Q: How does a nanobody grip a site that mixes exposed strand backbone, greasy side chains and scattered charges? The target is Norrin, and numbering runs sequentially along each chain, with no antibody scheme.

Norrin: MRNHVLAASISVLSLLAIMGDTDSKMDSAFMLDSDPGRCMRHHYVDSISHPLYKCSSKMVLLARCEGHCSQPSRSEPLVSFSTVLKQPFRSTCHCCRPQTSKLKALRLRCSGGMRLTATYRYILSCHCEECSS

Starting nanobody: QVQLVESGGGLVQPGGSLRLSCAASRSITSFYSVGWYRQAPGKERESVASHLPRGILVYADSVKGRFTISRDNAKNTVYLQMNSLKPEDTAVYYCTTYDNRTGESSWGQGTQVTVSS

Backbone model:
Amino acid sequence: MRNHVLAASISVLSLLAIMGDTDSKMDSAFMLDSDPGRCMRHHYVDSISHPLYKCSSKMVLLARCEGHCSQPSRSEPLVSFSTVLKQPFRSTCHCCRPQTSKLKALRLRCSGGMRLTATYRYILSCHCEECSS
Amino acid sequence: QVQLVESGGGLVQPGGSLRLSCAASRSITSFYSVGWYRQAPGKERESVASHLPRGILVYADSVKGRFTISRDNAKNTVYLQMNSLKPEDTAVYYCTTYDNRTGESSWGQGTQVTVSS
């Protein structure tokens, strides 16, 4: 009985939930740990060497973002009041991308006494964000 | 196959800055690496900066902290920002690409950078 009254109020509260989500289920639903294919950070080991010098390779632990995003993709017609319509559709999609990272460095010793320093981003967290075209 | 055209070289005083550009005739995202080499008179060509896969940047220790490689994939352009220039940075700078599927590298004609007072 109270849930049915809340359901009627939920229509109004759904607007409030969109603006300032007090429904913890919505946040939890988007971060379900039971979806092993969701956008996540994954570790892998690789080696770093220079392609054009003979350098000592260095094994390094790297991270990448991969997985699907639950946000739907959408394409809809663009309405233009210009005589030139450059893009007939507006499309939105979500991509699994790094959210935070830190810079790491390592030294490579190469033939001929050349010393190179490789720098790379080590991914700390991943998230879904709108693709930029 | 790919044509590489460097620009932005010139004469600059010590402590000055230059930005080199390298326009490629096709997409630079198809290459394993893009980068910059230099050759000073009487010296062998040396790697300066390289942009490898996964955002890995490689610098010669002599330029680390002063030079920054970057690229604009939409414009098929590679850049080298050179700050705090020293006379020993005087050289011809070459843009390079490496395609690991064919084993081929490509080189531009070079742009002269001269650092002197």

A: Backbone needs hydrogen-bond partners, greasy surfaces need cover, and charges need counterparts or water. All structures and binding effects here are model predictions, so experiments might show something different.

Q: The binder's Y32, in CDR1, rests against Norrin's P51. Is Y32D an upgrade over the starting baseline?

A: Yes, a predicted upgrade, and it joins the baseline. D32 makes no lasting contact with Norrin, so the contacts don't explain the gain.

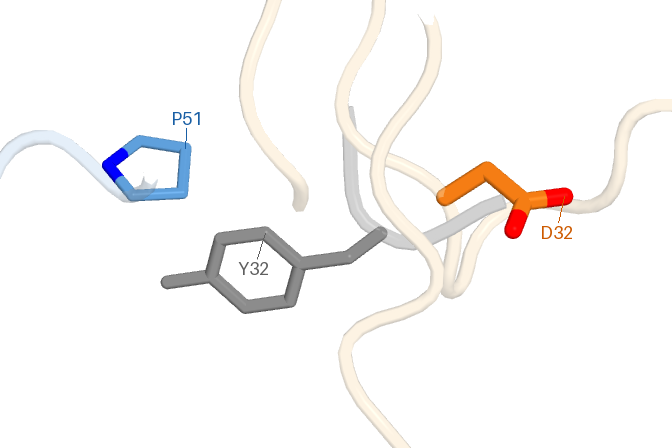
Y32D near Norrin's P51, with the old side chain gray, the new one orange and target residues blue. Dashes in these pictures mark polar contacts in a single prediction; the discussion ignores those that don't recur across predictions.

Q: L57, in CDR2, hydrogen-bonds through its backbone to Norrin's T119. In what direction, if any, would L57T move binding?

A: Sharply downward in the prediction, so leucine stays. The mutant finds no reliable placement. Threonine has the same backbone groups, so the old contacts alone don't account for this.

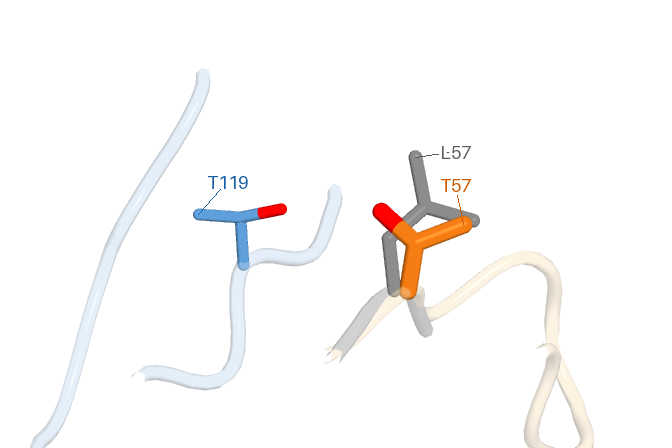
L57T laid onto the earlier pose, beside Norrin's T119.

Q: CDR2's R54 forms a salt bridge with Norrin's D46. Is R54N an improvement or a regression?

A: A large predicted regression, with no convincing docked arrangement. Asparagine is shorter and neutral, so it probably cannot replace arginine's pairing with the acid.

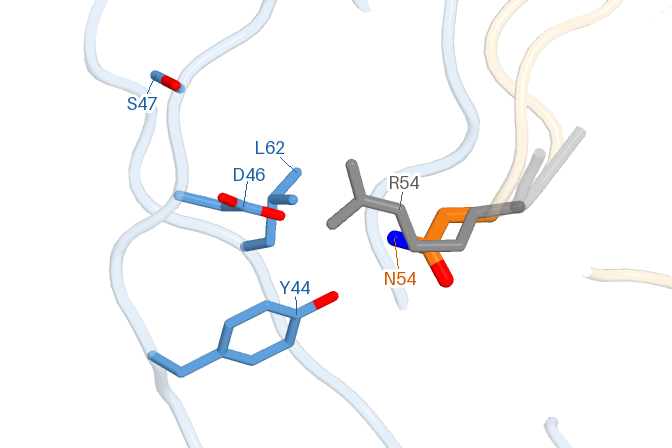
R54N with Norrin's Y44, D46, S47 and L62.

Q: V58, also in CDR2, lies against Norrin's H50, L116 and A118. Is V58L an upgrade?

A: Yes, the modelled binding improves, and the edit is kept. L58 touches H50 and A118 but not L116. The binder's S47 also leaves L116, and its L57 loses part of its hydrogen bonding to Norrin's T119. Leucine may fill the space better, though the contacts show no obvious gain.

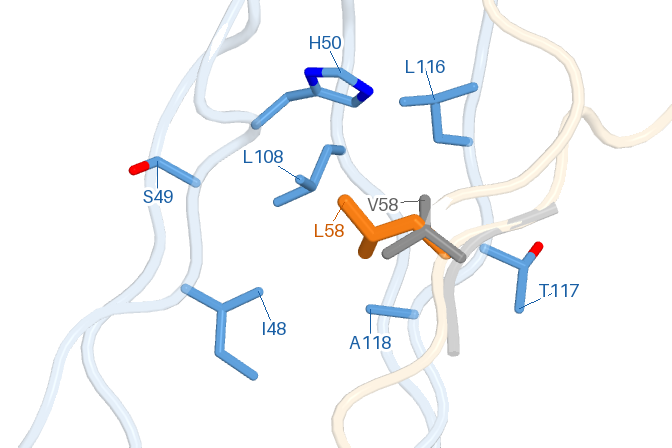
V58L among Norrin's H50, L108, L116 and A118.

Q: CDR2's I56 nestles against Norrin's I48 and Y120. Which way would I56W move binding?

A: Steeply downward, by prediction, and the complex becomes uncertain. Tryptophan is hydrophobic too, but its broad ring probably fits poorly where isoleucine sits.

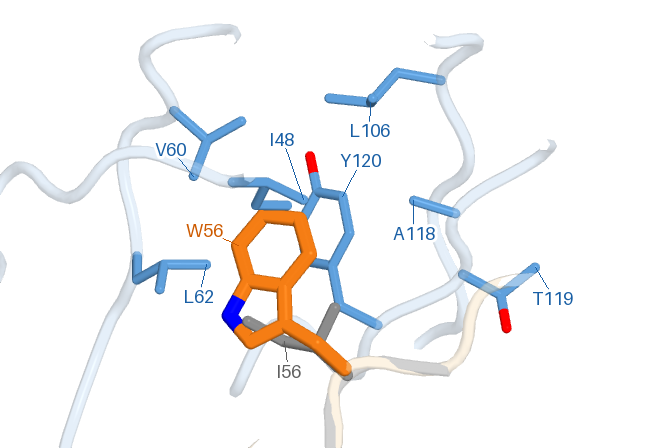
I56W laid onto the earlier pose, near Norrin's I48, L62 and Y120.

Q: The binder's L57 still pairs backbone to backbone with Norrin's T119. Is L57K an improvement or a regression?

A: A large computed regression against this baseline, with no dependable pose. Lysine could offer the same backbone bond, so the cause is unclear.

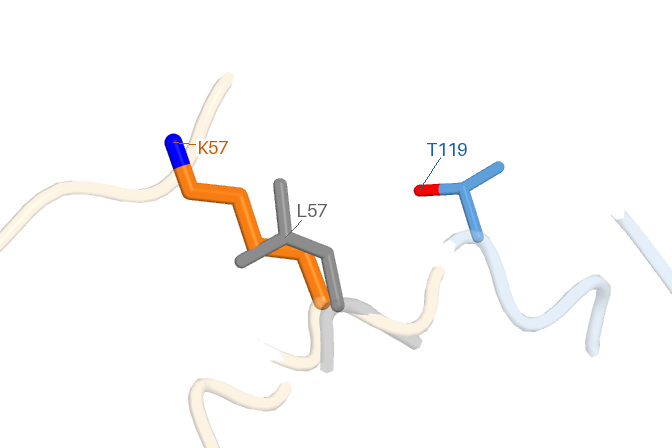
L57K laid onto the earlier pose, beside Norrin's T119.

Q: The binder's L58 touches Norrin's H50 and A118. Is L58Q an upgrade?

A: No, a severe predicted downgrade, and the mutant has no clear seat on Norrin. A polar amide here probably gives up water without finding good replacement partners.

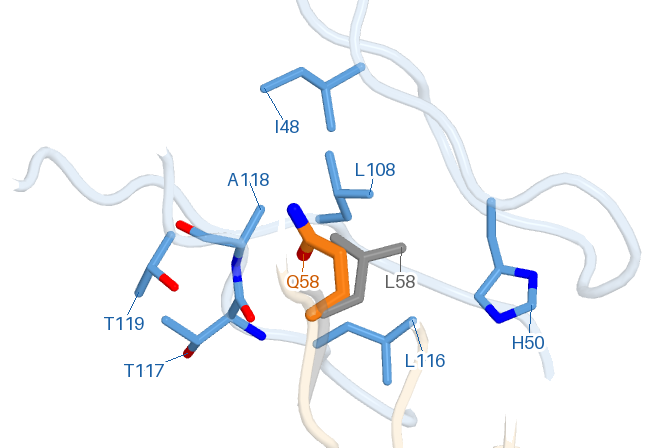
L58Q laid onto the earlier pose, among Norrin's H50, L108, L116 and A118.

Q: CDR2's Y59 pairs with the backbone of Norrin's T117, while CDR3's N100 only grazes Norrin's P51. Where would Y59M/N100Y take binding?

A: Upward, as modelled, and both edits enter the baseline. M59 keeps the backbone bond, and Y100 settles against P51. Aromatic rings pack well with proline, which may explain the gain, but neither edit appears alone, so neither can take the credit.

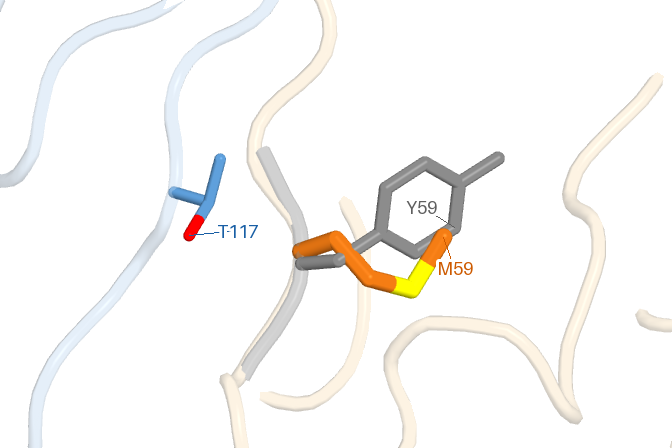
Y59M beside Norrin's T117.

Q: The binder's I56 contacts Norrin's I48, and Y98 in CDR3 covers Norrin's P51 and L52. Is I56S/Y98I an improvement or a regression?

A: A major regression in predicted binding, with no trustworthy placement. Shrinking both side chains may strip away hydrophobic cover, though their separate effects are unknown.

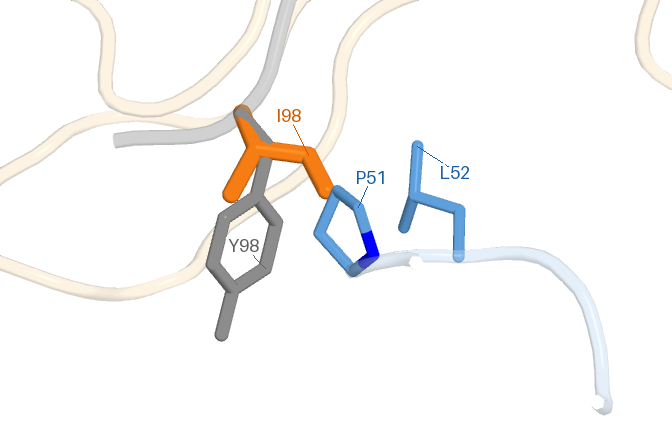
Y98I laid onto the earlier pose, with Norrin's P51 and L52.

Q: CDR3's T97 just brushes Norrin's L52. Is T97M an upgrade?

A: No, it's an expected downgrade. M97 holds no steady contact with Norrin. The binder's Y37 trades its hydrogen bond to Norrin's Y53 for one to H50 and meets Norrin's L52, while the binder's R45 gains a backbone bond to Y53. The binder's E46 loses Norrin's M114, and its S50 loses the bond to H50. The added bulk may shift the neighbouring interface unfavourably.

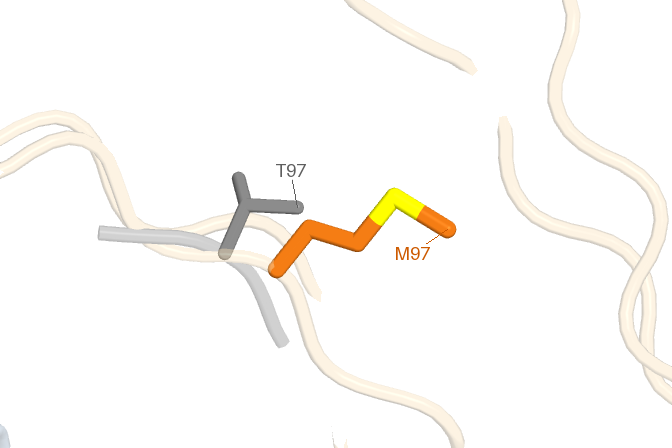
T97M, with no Norrin residue close enough to be drawn.

Q: The binder's R54 now leans on Norrin's Y44 as well as pairing with D46. In what direction would R54P move binding?

A: Far downward, the prediction says. P54 instead meets Norrin's V45 and M59. The salt bridge is gone, and since asparagine also fares badly, losing the long, positive side chain is the likely cause.

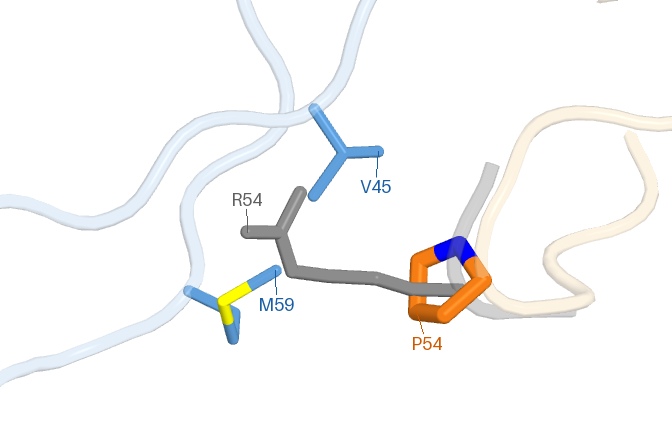
R54P with Norrin's V45 and M59, the old binder laid onto the new pose.

Q: The binder's own L52, in CDR2, sits against Norrin's P51. Is L52A an improvement or a regression?

A: A modelled regression. A52 loses that contact, although the binder's S33 picks up P51 and its Y37 picks up Norrin's L52. Alanine is probably too short to cover the proline.

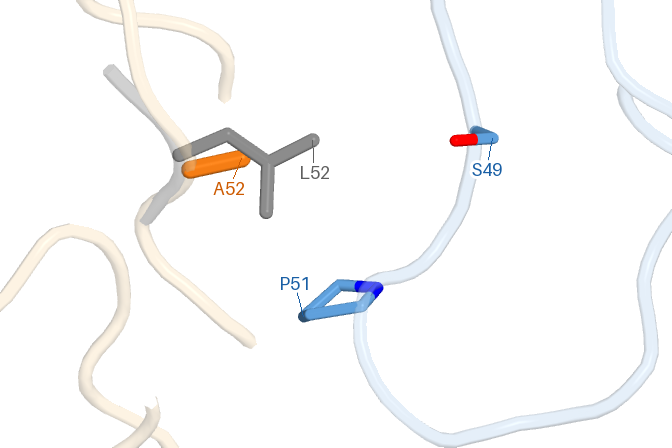
L52A near Norrin's S49 and P51.

Q: The binder's L57 retains its backbone bond to Norrin's T119. With Y59M/N100Y in the baseline, is L57K an upgrade?

A: No, it's a predicted sideways move, and it isn't kept. K57 preserves the bond, while the binder's L52 slips off Norrin's P51. Given the earlier steep drop, tolerance for lysine seems to depend on the rest of the binder, or to reflect uncertainty in the predictions.

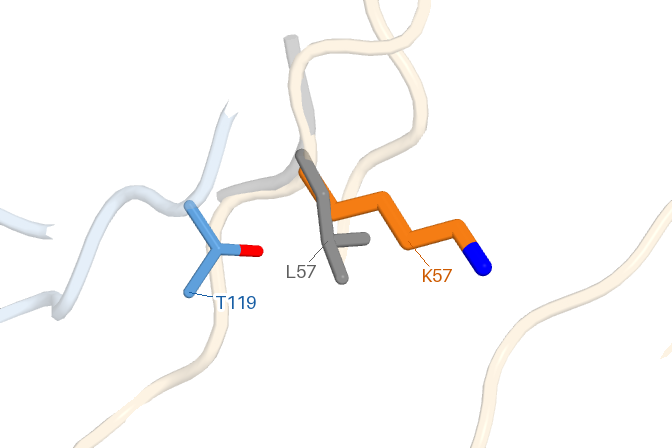
L57K beside Norrin's T119.

Q: In the baseline, the binder's L52 still touches Norrin's P51. Which way, if any, would L52V move binding?

A: Computed binding stays put, and leucine remains. V52 keeps the P51 contact, suggesting that a branched hydrophobic side chain suffices where alanine falls short.

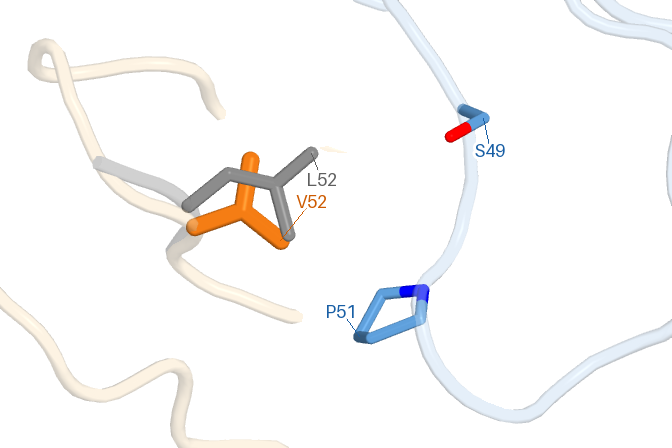
L52V near Norrin's S49 and P51.

Q: The binder's I56 rests on Norrin's I48. Is I56H an improvement or a regression?

A: A large predicted regression, leaving the binding arrangement unresolved. Histidine is flat and more polar. Taken with tryptophan, it suggests this spot prefers a compact aliphatic shape.

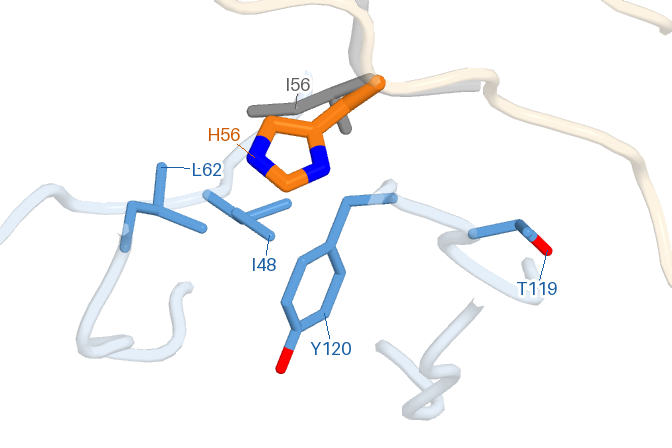
I56H laid onto the earlier pose, with Norrin's I48, L62, T119 and Y120.

Q: CDR3's T96 scarcely reaches Norrin's L52. Is T96Y an upgrade?

A: No, it's a sideways move as modelled, so threonine stays. Y96 hydrogen-bonds to Norrin's H50 and lies against both H50 and L52. The cost of accommodating the ring may cancel those gains.

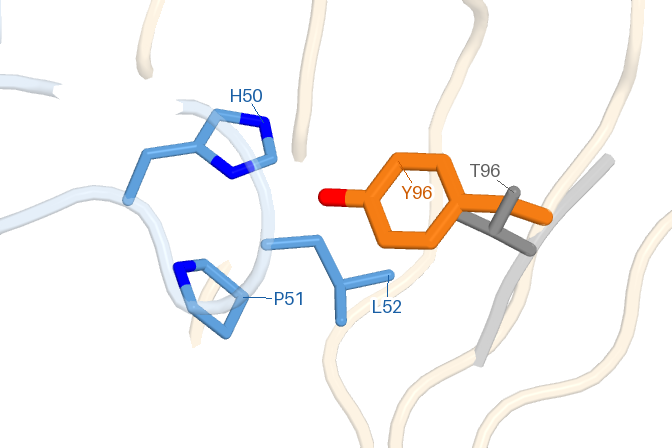
T96Y with Norrin's H50, P51 and L52.

Q: The binder's L58 lies against Norrin's H50 and A118. In what direction would L58M move binding?

A: In neither; predicted binding holds level, and leucine is retained. M58 keeps those contacts and reaches Norrin's S49 and L108, while the binder's S50 presses against H50. The position seems to favor a nonpolar side chain longer than valine, with no reward for further reach.

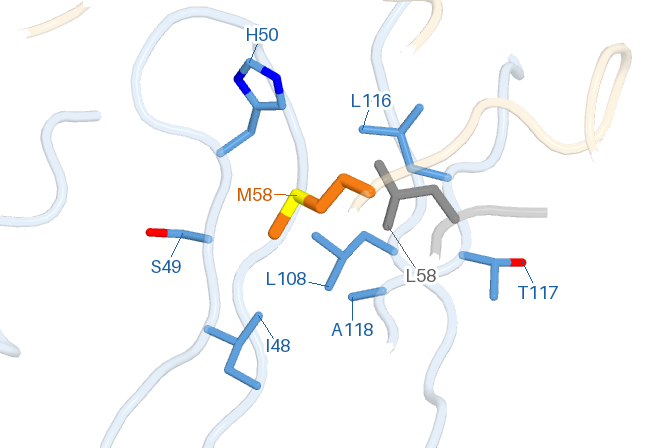
L58M among Norrin's S49, H50, L108 and A118.

Q: Which design comes out best overall?

A: The one carrying Y32D/V58L/Y59M/N100Y. Its predicted binding is far better than the start's, with moderate confidence in the modelled interface.

Its sequence: QVQLVESGGGLVQPGGSLRLSCAASRSITSFDSVGWYRQAPGKERESVASHLPRGILLMADSVKGRFTISRDNAKNTVYLQMNSLKPEDTAVYYCTTYDYRTGESSWGQGTQVTVSS

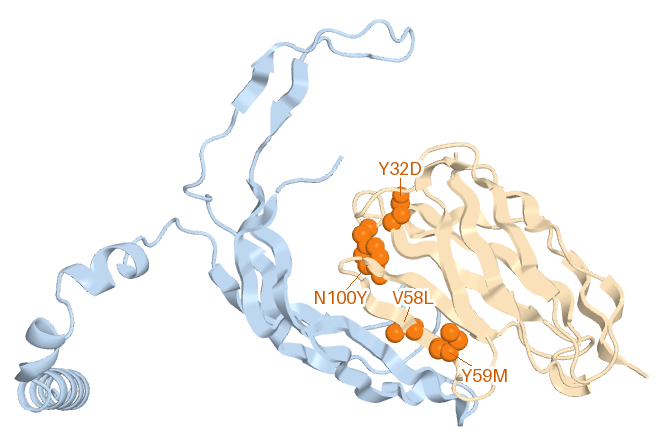
The final complex, with Norrin pale blue, the binder pale orange and side chains that differ from the start as orange spheres.

Q: What does Norrin want from a binder?

A: The predictions favor backbone pairing flanked by well-fitted side chains. Binder positions 57, 59 and 61 pair with the backbone of Norrin's T119, T117 and R115. Even so, the side chain at 57 can matter, and leucine is the safest choice seen. For charge, the predictions favor the binder's R54 opposite Norrin's D46. The binder's D61 also pairs with Norrin's R107, though no mutant probes it.

For packing, they favor isoleucine at binder position 56 against Norrin's I48, and leucine or methionine at 58 against Norrin's H50 and A118. Norrin's P51 is covered by leucine or valine at binder position 52, along with the binder's Y98 and Y100, while aspartate does better than tyrosine at 32. The binder's Y37, S47 and S50 meet the same loop around Norrin's H50 and Y53.

On the binder, the predictions argue against rings at 56, a polar amide at 58, alanine at 52, methionine at 97 and giving up arginine at 54. Extra contacts alone do not ensure better predicted binding.